Antibody Fv variants against photosystem I assembly protein Ycf3

Target, Ycf3: MPRSRINGNFIDKTFSIVANILLRIIPTTSGEKRAFTYYRDGMLAQSEGNYAEALQNYYEAMRLEIDPYDRSYILYNIGLIHTSNGEHTKALEYYFRALERNPFLPQAFNNMAVICHYRGEQAILQGDSEIAEAWFDQAAEYWKQAIALTPGNYIEAQNWLKITKRFEFE

Starting Fv: VH: QVELVQSGAEVKKPGESLKISCKGSGYNFNTKTIGWVRQAPGKGLEWMGEILAFFGLAEYSPSFQGQVTISADKSISTAYLQWSSLKASDTAMYYCARSLNAAGGDVYWGQGTLVTVSS VL: DIALTQPASVSGSPGQSITISCTGTSSNIGALLEVSWYQQHPGKAPKLMIYEVNERPSGVSNRFSGSKSGNTASLTISGLQAEDEADYYCSSSDFSSGLLVFGGGTKLTVL

Computed backbone of the complex, before any changes:
Amino acid sequence: MPRSRINGNFIDKTFSIVANILLRIIPTTSGEKRAFTYYRDGMLAQSEGNYAEALQNYYEAMRLEIDPYDRSYILYNIGLIHTSNGEHTKALEYYFRALERNPFLPQAFNNMAVICHYRGEQAILQGDSEIAEAWFDQAAEYWKQAIALTPGNYIEAQNWLKITKRFEFE
Amino acid sequence: QVELVQSGAEVKKPGESLKISCKGSGYNFNTKTIGWVRQAPGKGLEWMGEILAFFGLAEYSPSFQGQVTISADKSISTAYLQWSSLKASDTAMYYCARSLNAAGGDVYWGQGTLVTVSS
Amino acid sequence: DIALTQPASVSGSPGQSITISCTGTSSNIGALLEVSWYQQHPGKAPKLMIYEVNERPSGVSNRFSGSKSGNTASLTISGLQAEDEADYYCSSSDFSSGLLVFGGGTKLTVL
Repeated sequence: MPRSRINGNFIDKTFSIVANILLRIIPTTSGEKRAFTYYRDGMLAQSEGNYAEALQNYYEAMRLEIDPYDRSYILYNIGLIHTSNGEHTKALEYYFRALERNPFLPQAFNNMAVICHYRGEQAILQGDSEIAEAWFDQAAEYWKQAIALTPGNYIEAQNWLKITKRFEFE
Repeated sequence: QVELVQSGAEVKKPGESLKISCKGSGYNFNTKTIGWVRQAPGKGLEWMGEILAFFGLAEYSPSFQGQVTISADKSISTAYLQWSSLKASDTAMYYCARSLNAAGGDVYWGQGTLVTVSS
Repeated sequence: DIALTQPASVSGSPGQSITISCTGTSSNIGALLEVSWYQQHPGKAPKLMIYEVNERPSGVSNRFSGSKSGNTASLTISGLQAEDEADYYCSSSDFSSGLLVFGGGTKLTVL
């Protein structure tokens, strides 16, 4: 049966630094300039693995930021830190909060799918194939949404959908 | 308007099982966590754990891991707290609350369920 | 076994200001802005008064304010009123464990 390995590397490593930077053009107010500084410093701390410092900066940026798309990327980055720290329930709530602000955020869908896929692999290890298939079906739904938003991305997810015969977008 | 409505008070004997409920309305129940909080008589608040109903994903405080089961039925927007064998020390008020372990000002509490365990 | 330390009781007269402290560690209050304060009257569910250290939910009086310095968060109530007499709990997320932690609670008496 074609299944992704439990240690698959589906996590989007380019998510926080490149995409978020490219979405910020120029701050126009002193509040926006301070928010951008906190956000940049949060991303730097996150890239260095200093997650507590990253979260402090992201919360300050979020308090100052009013643009729904910029807030959605802050919420997404908070969720990713919690994913990296193994706090999946908390991470998923933050991804849902990011999607409430920006329903077209493919990185959030991708990382929700990665968590679902991980849970499916854990169910396989526990011998519960029915639960595993339910998790994999949820992973497939979220990966299809991420791919639909950015068709040239998420190649590993596309391959997994093909191998597991879940590759249908209608 | 967001509302959490809990099941009614319970009087049980040691060794009996119990499942209490928390029904949410006025929001997307499945995408926000529901946490459970214990308050023994005259004591403070204790976080027991939480669940994200969309995924059926529960997390537990170490003090309560293996002592209770947190579950949800997303089709009826309801979370549950369950004991397989009650102890007298489980006598307490039990609250459910939304999004306790997340940032934001959108925390909402249920009215509480008093559980009394006595011979 | 992480706990937040609050004084057992505080008191003040009507019209005065009081401050309730909540001391944690560098893995919770010291690290995170997920710090909240709850008011609980006898027989009632807790009510959120402050979130994210110093933010007020809609409908909470501006007499309530929050701050933190290092590992200690503070709730300040100005212009004390009789209805402020209640138990107050702080809470914080803990980054090292992923848990939520409550303080032991503070009984506020308005004399």

The site is mostly helical. The light chain lies mainly along Ycf3 from Tyr51 to Arg63. The heavy chain covers a charged stretch containing Lys90, Glu93, Arg97 and Glu100, and a hydrophobic patch around Leu92, Phe96 and Trp135.

Binder residues carry H: or L:, target residues have no prefix, and numbering is sequential along each chain. Each trial makes one substitution in the parent, the best design so far. All structures and binding effects are computed, and would take experiments to confirm.

Trial 1. The way I see it, H:E59Q is a large predicted loss for binding. In the parent, H:Glu59 of CDR-H2 hydrogen-bonds to Thr89, while the variant cannot be placed reliably on the target. Glutamine is similar in size and can also hydrogen-bond, so I infer that the negative charge matters, perhaps because Arg119 is nearby.

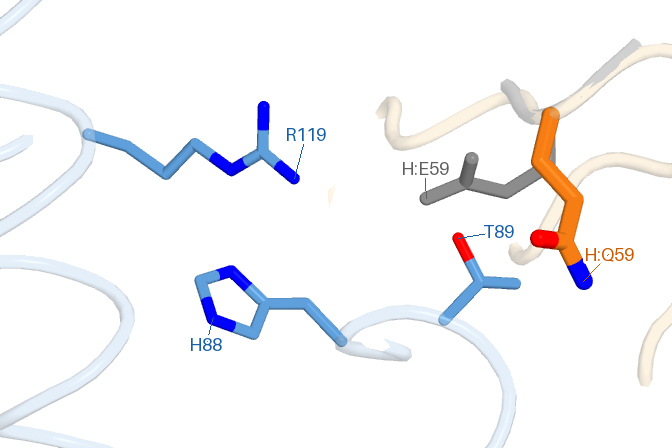
H:E59Q with target His88, Thr89 and Arg119; close-ups show the old side chain in gray, the new one in orange and target residues in blue. The close-ups each come from a single predicted structure, whose polar contacts are dashed; a bond that most other predictions lack is treated as absent in the text.

Trial 2. The mutant is H:F54A, and its computed classification is strongly affinity-reducing. H:Phe54, also in CDR-H2, rests against Phe96. With alanine, no dependable model of the complex emerges. A methyl group probably cannot cover this hydrophobic surface as the ring does. Phenylalanine stays.

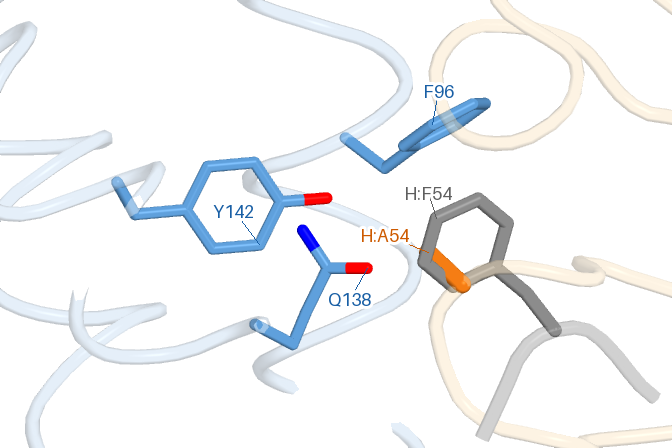
H:F54A with target Phe96, Gln138 and Tyr142.

Trial 3. H:K32R in the binder is expected to raise affinity for the target. Like lysine, arginine at this CDR-H1 position lies against Glu93 and Arg97 and forms a salt bridge with Glu100, though it brings its positive charge close to that of Arg97. Meanwhile, Arg97 trades a hydrogen bond with H:Ser99 for one with the H:Ala103 backbone. These changes do not clearly explain the gain. The variant becomes the parent.

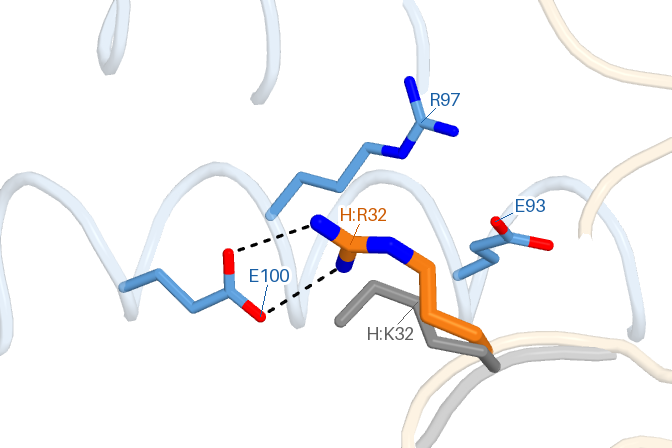
H:K32R with target Glu93, Arg97 and Glu100.

Trial 4. Consider H:A102R, which is predicted to improve binding. Alanine at this CDR-H3 position touches only Tyr94. Arginine keeps that contact, extends along Lys90 and Glu93, forms a salt bridge with Glu93 and hydrogen-bonds to the Thr89 backbone. Nearby packing shifts, and hydrogen bonds from the H:Asn101 backbone to Lys90 and from L:Glu34 to Tyr94 disappear. A polar partner for Glu93 plausibly outweighs those losses. The substitution is carried forward.

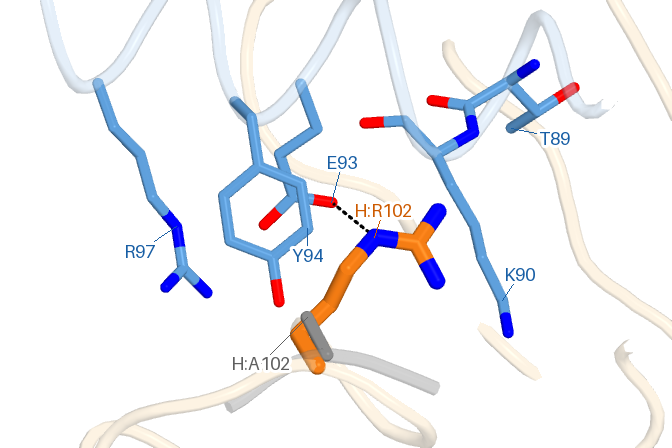
H:A102R with target Thr89, Lys90, Glu93, Tyr94 and Arg97.

Trial 5. The complex between the target and the L:L33D variant is modelled as far less tight than the parent's. L:Leu33 in CDR-L1 fits against Gln56, Tyr59 and Glu60. Aspartate gives up these contacts for a salt bridge with Arg71, and the heavy chain loses some packing at His88, Tyr94 and Phe96. Replacing a nonpolar side chain with an acid beside Glu60 seems to disturb the wider interface. Leucine stays.

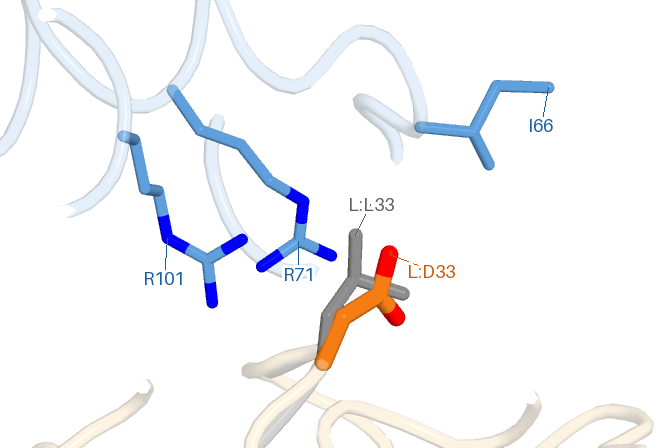
L:L33D with target Ile66, Arg71 and Arg101.

Trial 6. Checked in silico, L:S93F looks like a major downgrade. L:Ser93 in CDR-L3 only grazes Lys90 in the parent, yet the phenylalanine variant has no convincing bound arrangement. A light contact need not mean spare room, and I suspect the ring crowds its neighbours. The parent is unchanged.

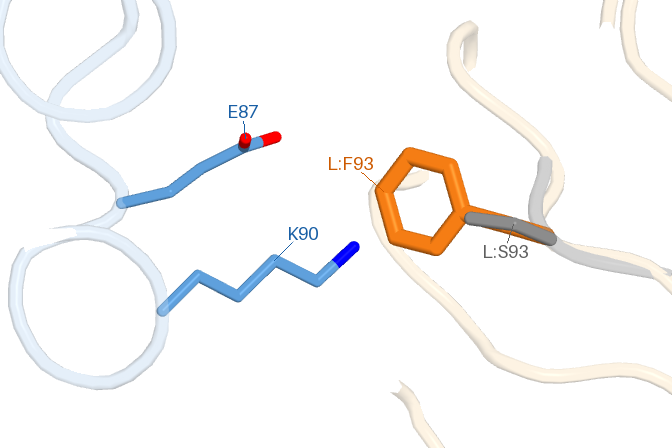
L:S93F with target Glu87 and Lys90.

Trial 7. As I read the prediction, L:E55K is a non-event for binding. L:Glu55 in CDR-L2 lies against Arg63 and forms a salt bridge with it. Lysine keeps the packing and loses the bridge. Since even a charge reversal is tolerated, this ion pair probably contributes little. The parent keeps glutamate.

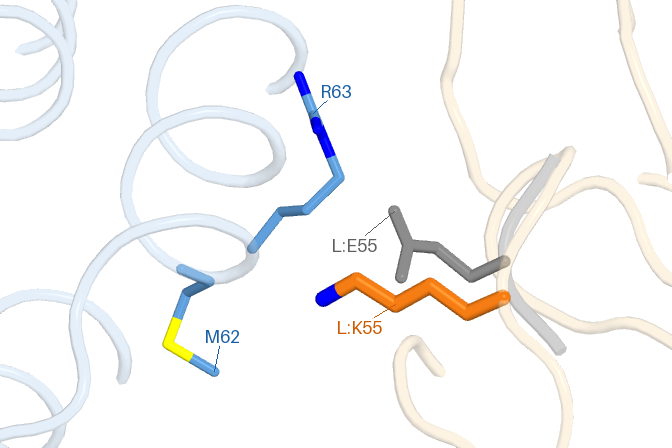
L:E55K with target Met62 and Arg63.

Trial 8. For mutant L:G98I, the computed classification is sharply affinity-reducing. The backbone of L:Gly98 in CDR-L3 hydrogen-bonds to Lys90, whereas with isoleucine the Fv's position on Ycf3 is uncertain. Glycine allows tight turns and close approaches that a branched side chain hinders, and either could matter here. Glycine stays.

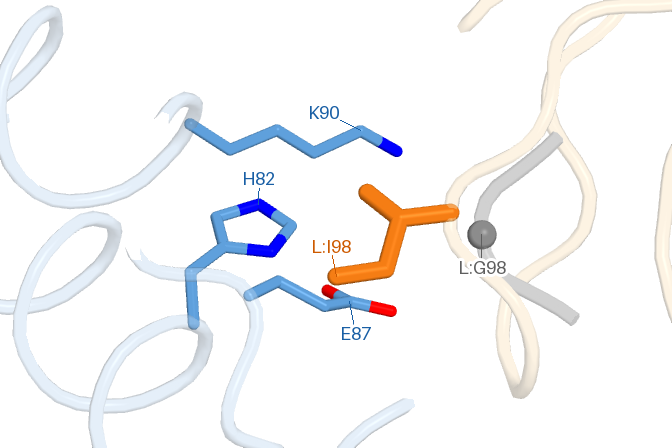
L:G98I with target His82, Glu87 and Lys90.

Trial 9. L:E34V is expected to lower affinity for the target substantially. L:Glu34 in CDR-L1 both leans on Tyr59 and hydrogen-bonds to it. The valine variant gives no trustworthy complex to inspect. Its side chain is shorter and cannot hydrogen-bond, so the loss of polar reach is a likely cause. The substitution is dropped.

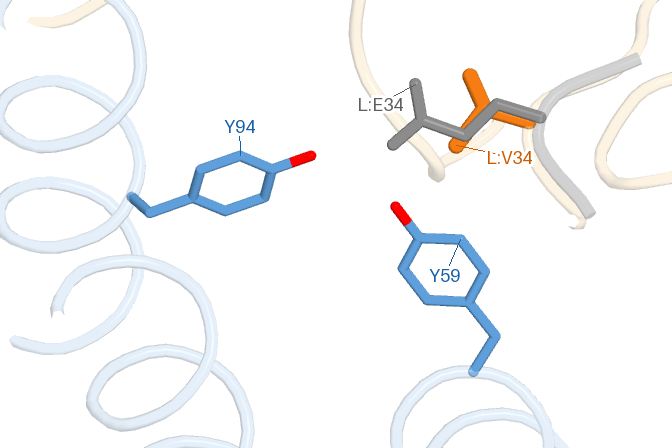
L:E34V with target Tyr59 and Tyr94.

Trial 10. Consider H:D106Y, which is predicted to worsen binding greatly. H:Asp106 in CDR-H3 forms a salt bridge with Arg97, and with tyrosine the binding mode is unresolved. The substitution removes a charge and adds a bulky ring at once, so the trial cannot separate the two effects. Aspartate stays.

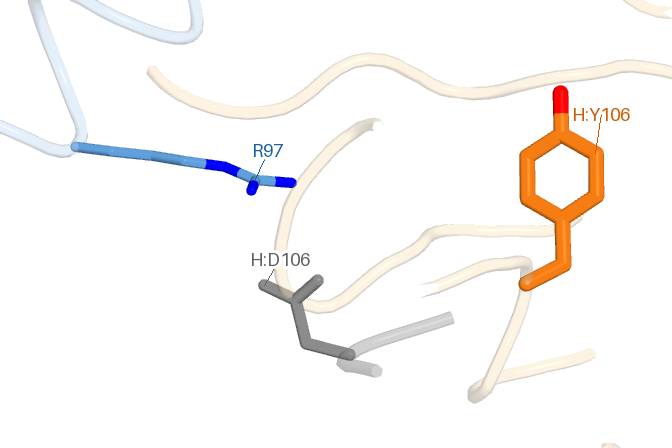
H:D106Y with target Arg97.

Trial 11. The L:E55D variant is modelled to bind the target about as tightly as the parent. The shorter acid keeps the salt bridge with Arg63 but no longer packs against it, and L:Asn54 loses its hydrogen bond to that arginine. Together with the lysine result, this suggests that neither charge nor exact length matters much here. The parent is unchanged.

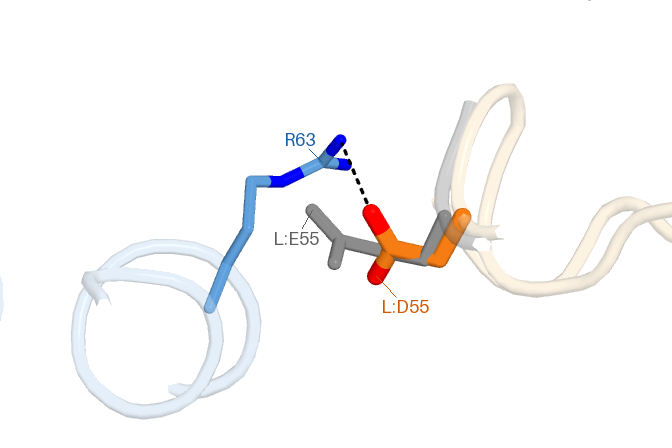
L:E55D with target Arg63.

Trial 12. Checked in silico, H:R102T looks like a wash. Threonine gives up arginine's contacts with Thr89 and Lys90, still touches Glu93 and Tyr94, and replaces the Glu93 salt bridge with a hydrogen bond. Some nearby packing goes, but the hydrogen bonds lost in trial 4 return, and the L:Gly98 backbone gains one to Glu87. What threonine and arginine share, and alanine lacks, is a polar contact with Glu93, so positive charge appears optional. Arginine stays in the parent.

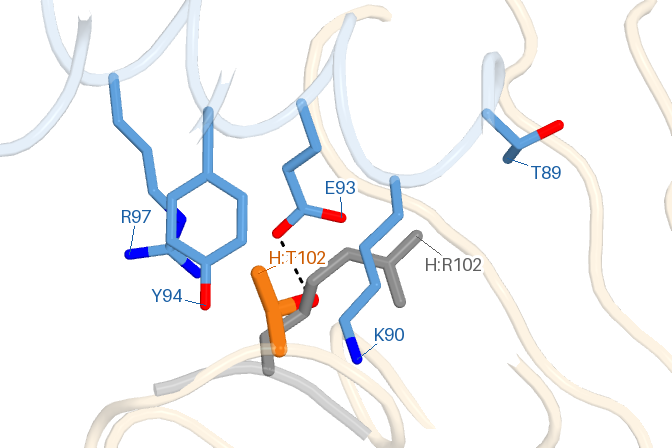
H:R102T with target Thr89, Lys90, Glu93, Tyr94 and Arg97.

Trial 13. To my eye, L:E34I is a large computed loss for binding. Isoleucine cannot reproduce glutamate's hydrogen bond to Tyr59, and the variant finds no well-defined seat on the target. It offers more nonpolar surface than valine and also fares badly, supporting the inference that this position needs a polar tip. Both residues branch close to the backbone, however, so shape may contribute. Glutamate stays.

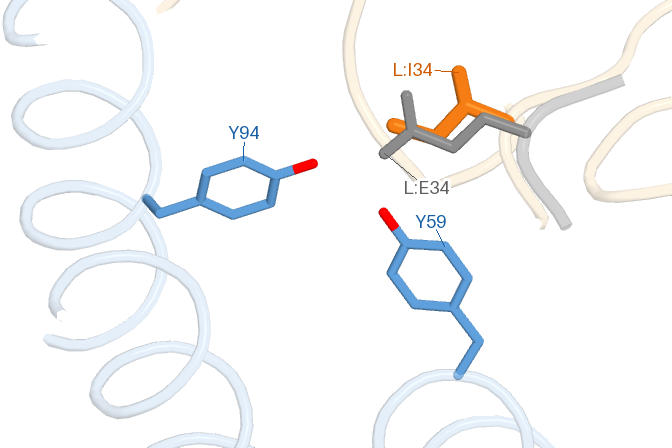
L:E34I with target Tyr59 and Tyr94.

Trial 14. The mutant is H:S99W, and its predicted classification is affinity-reducing. H:Ser99 in CDR-H3 hydrogen-bonds to Glu93, whereas tryptophan makes no consistent contact with the target. H:Arg102 also loses its packing against Lys90 and Glu93, and H:Phe54 parts from Gln138. A new salt bridge from H:Glu50 to Lys90 does not compensate. The large ring probably shifts how the Fv sits. Serine stays.

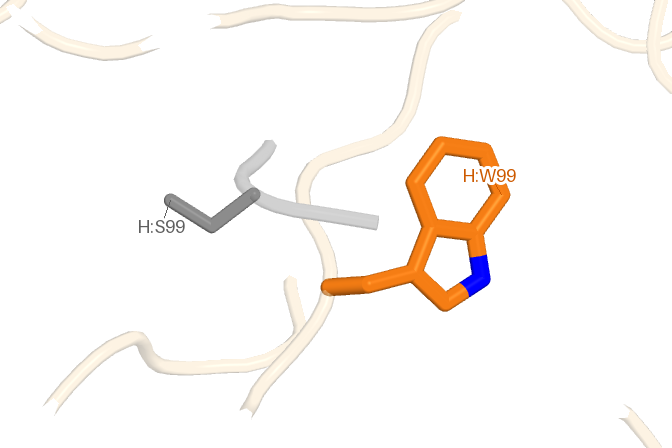
H:S99W, with no target residue near enough to be drawn.

Trial 15. H:L52S in the binder is expected to lower affinity by a wide margin. H:Leu52 in CDR-H2 nestles against Leu92 and Phe96, and the serine variant cannot be positioned with confidence. A small polar side chain presumably leaves this hydrophobic patch poorly covered, echoing the loss of the ring at H:Phe54. The substitution is dropped.

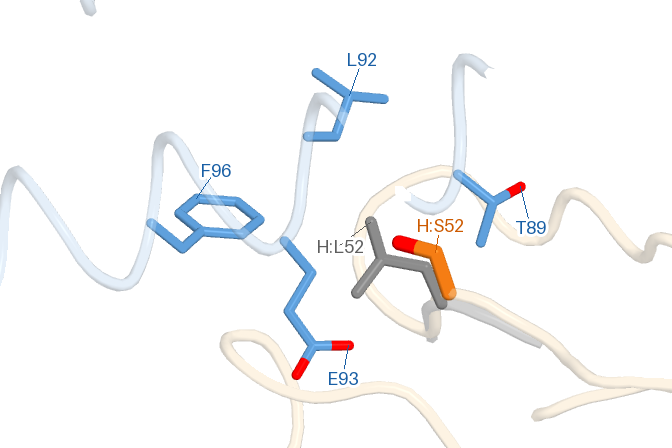
H:L52S with target Thr89, Leu92, Glu93 and Phe96.

Trial 16. Consider H:A103F, which improves binding in the model. Alanine at this CDR-H3 position touches Tyr59 and Tyr94, and its backbone hydrogen-bonds to Tyr94 and Arg97. Phenylalanine preserves all of this and also reaches Met62. Elsewhere, H:Thr33 gains contact with Thr89 and H:Glu59 hydrogen-bonds to the His88 backbone, while H:Arg32 loses packing against Arg97 and H:Phe54 against Gln138. The ring likely fills nonpolar space that alanine leaves open. The substitution is kept.

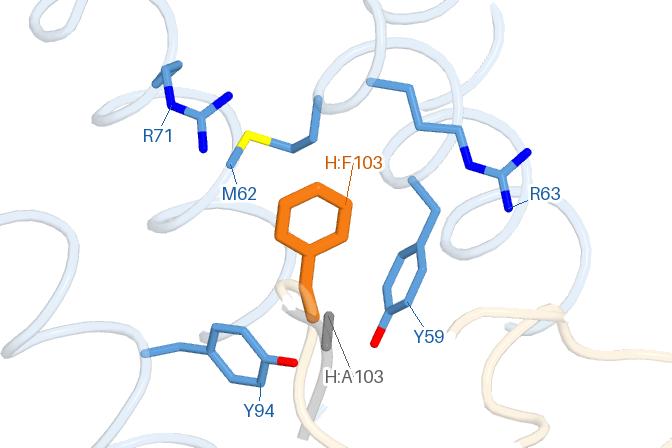
H:A103F with target Tyr59, Met62, Arg63, Arg71 and Tyr94.

The best design of the series combines H:K32R, H:A102R and H:A103F. Its predicted binding is far better than that of the starting Fv, and its interface is modelled with confidence.

Final Fv: VH: QVELVQSGAEVKKPGESLKISCKGSGYNFNTRTIGWVRQAPGKGLEWMGEILAFFGLAEYSPSFQGQVTISADKSISTAYLQWSSLKASDTAMYYCARSLNRFGGDVYWGQGTLVTVSS VL: DIALTQPASVSGSPGQSITISCTGTSSNIGALLEVSWYQQHPGKAPKLMIYEVNERPSGVSNRFSGSKSGNTASLTISGLQAEDEADYYCSSSDFSSGLLVFGGGTKLTVL

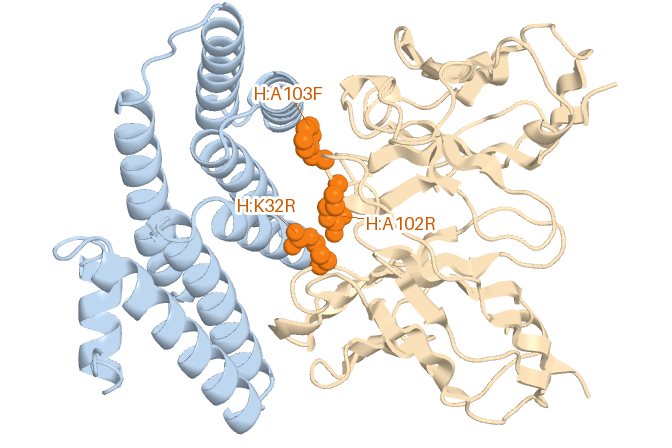
The whole final complex, with Ycf3 in pale blue, the binder in pale orange and the side chains that differ from the start as orange spheres.

Against this target, the predictions favor substantial nonpolar side chains in two regions. H:Leu52 and H:Phe54 cover the patch around Phe96, alongside H:Phe55, which is extensively packed but untested. Around Tyr59, leucine is preferred to aspartate at L:33, and phenylalanine to alanine at H:103.

For the polar surface, they favor arginine at H:32 facing Glu100, and a partner for Glu93 at H:102, where arginine and threonine do about equally well. They also favor keeping H:Glu59, which pairs with Thr89 and Arg119 in the final model, and L:Glu34, which pairs with Tyr59 and Lys90. H:Asp106 is preferred to tyrosine, although its bridge to Arg97 is absent from the final model. L:Glu55 matters less, accepting either lysine or aspartate.

The changes to avoid, by these predictions, are trimming the CDR-H2 hydrophobic residues, placing an acid at L:Leu33, neutralizing H:Glu59 or L:Glu34, and adding bulk at H:Ser99, L:Ser93 or L:Gly98. Larger side chains are favored where they keep their position's existing contacts and reach additional target surface.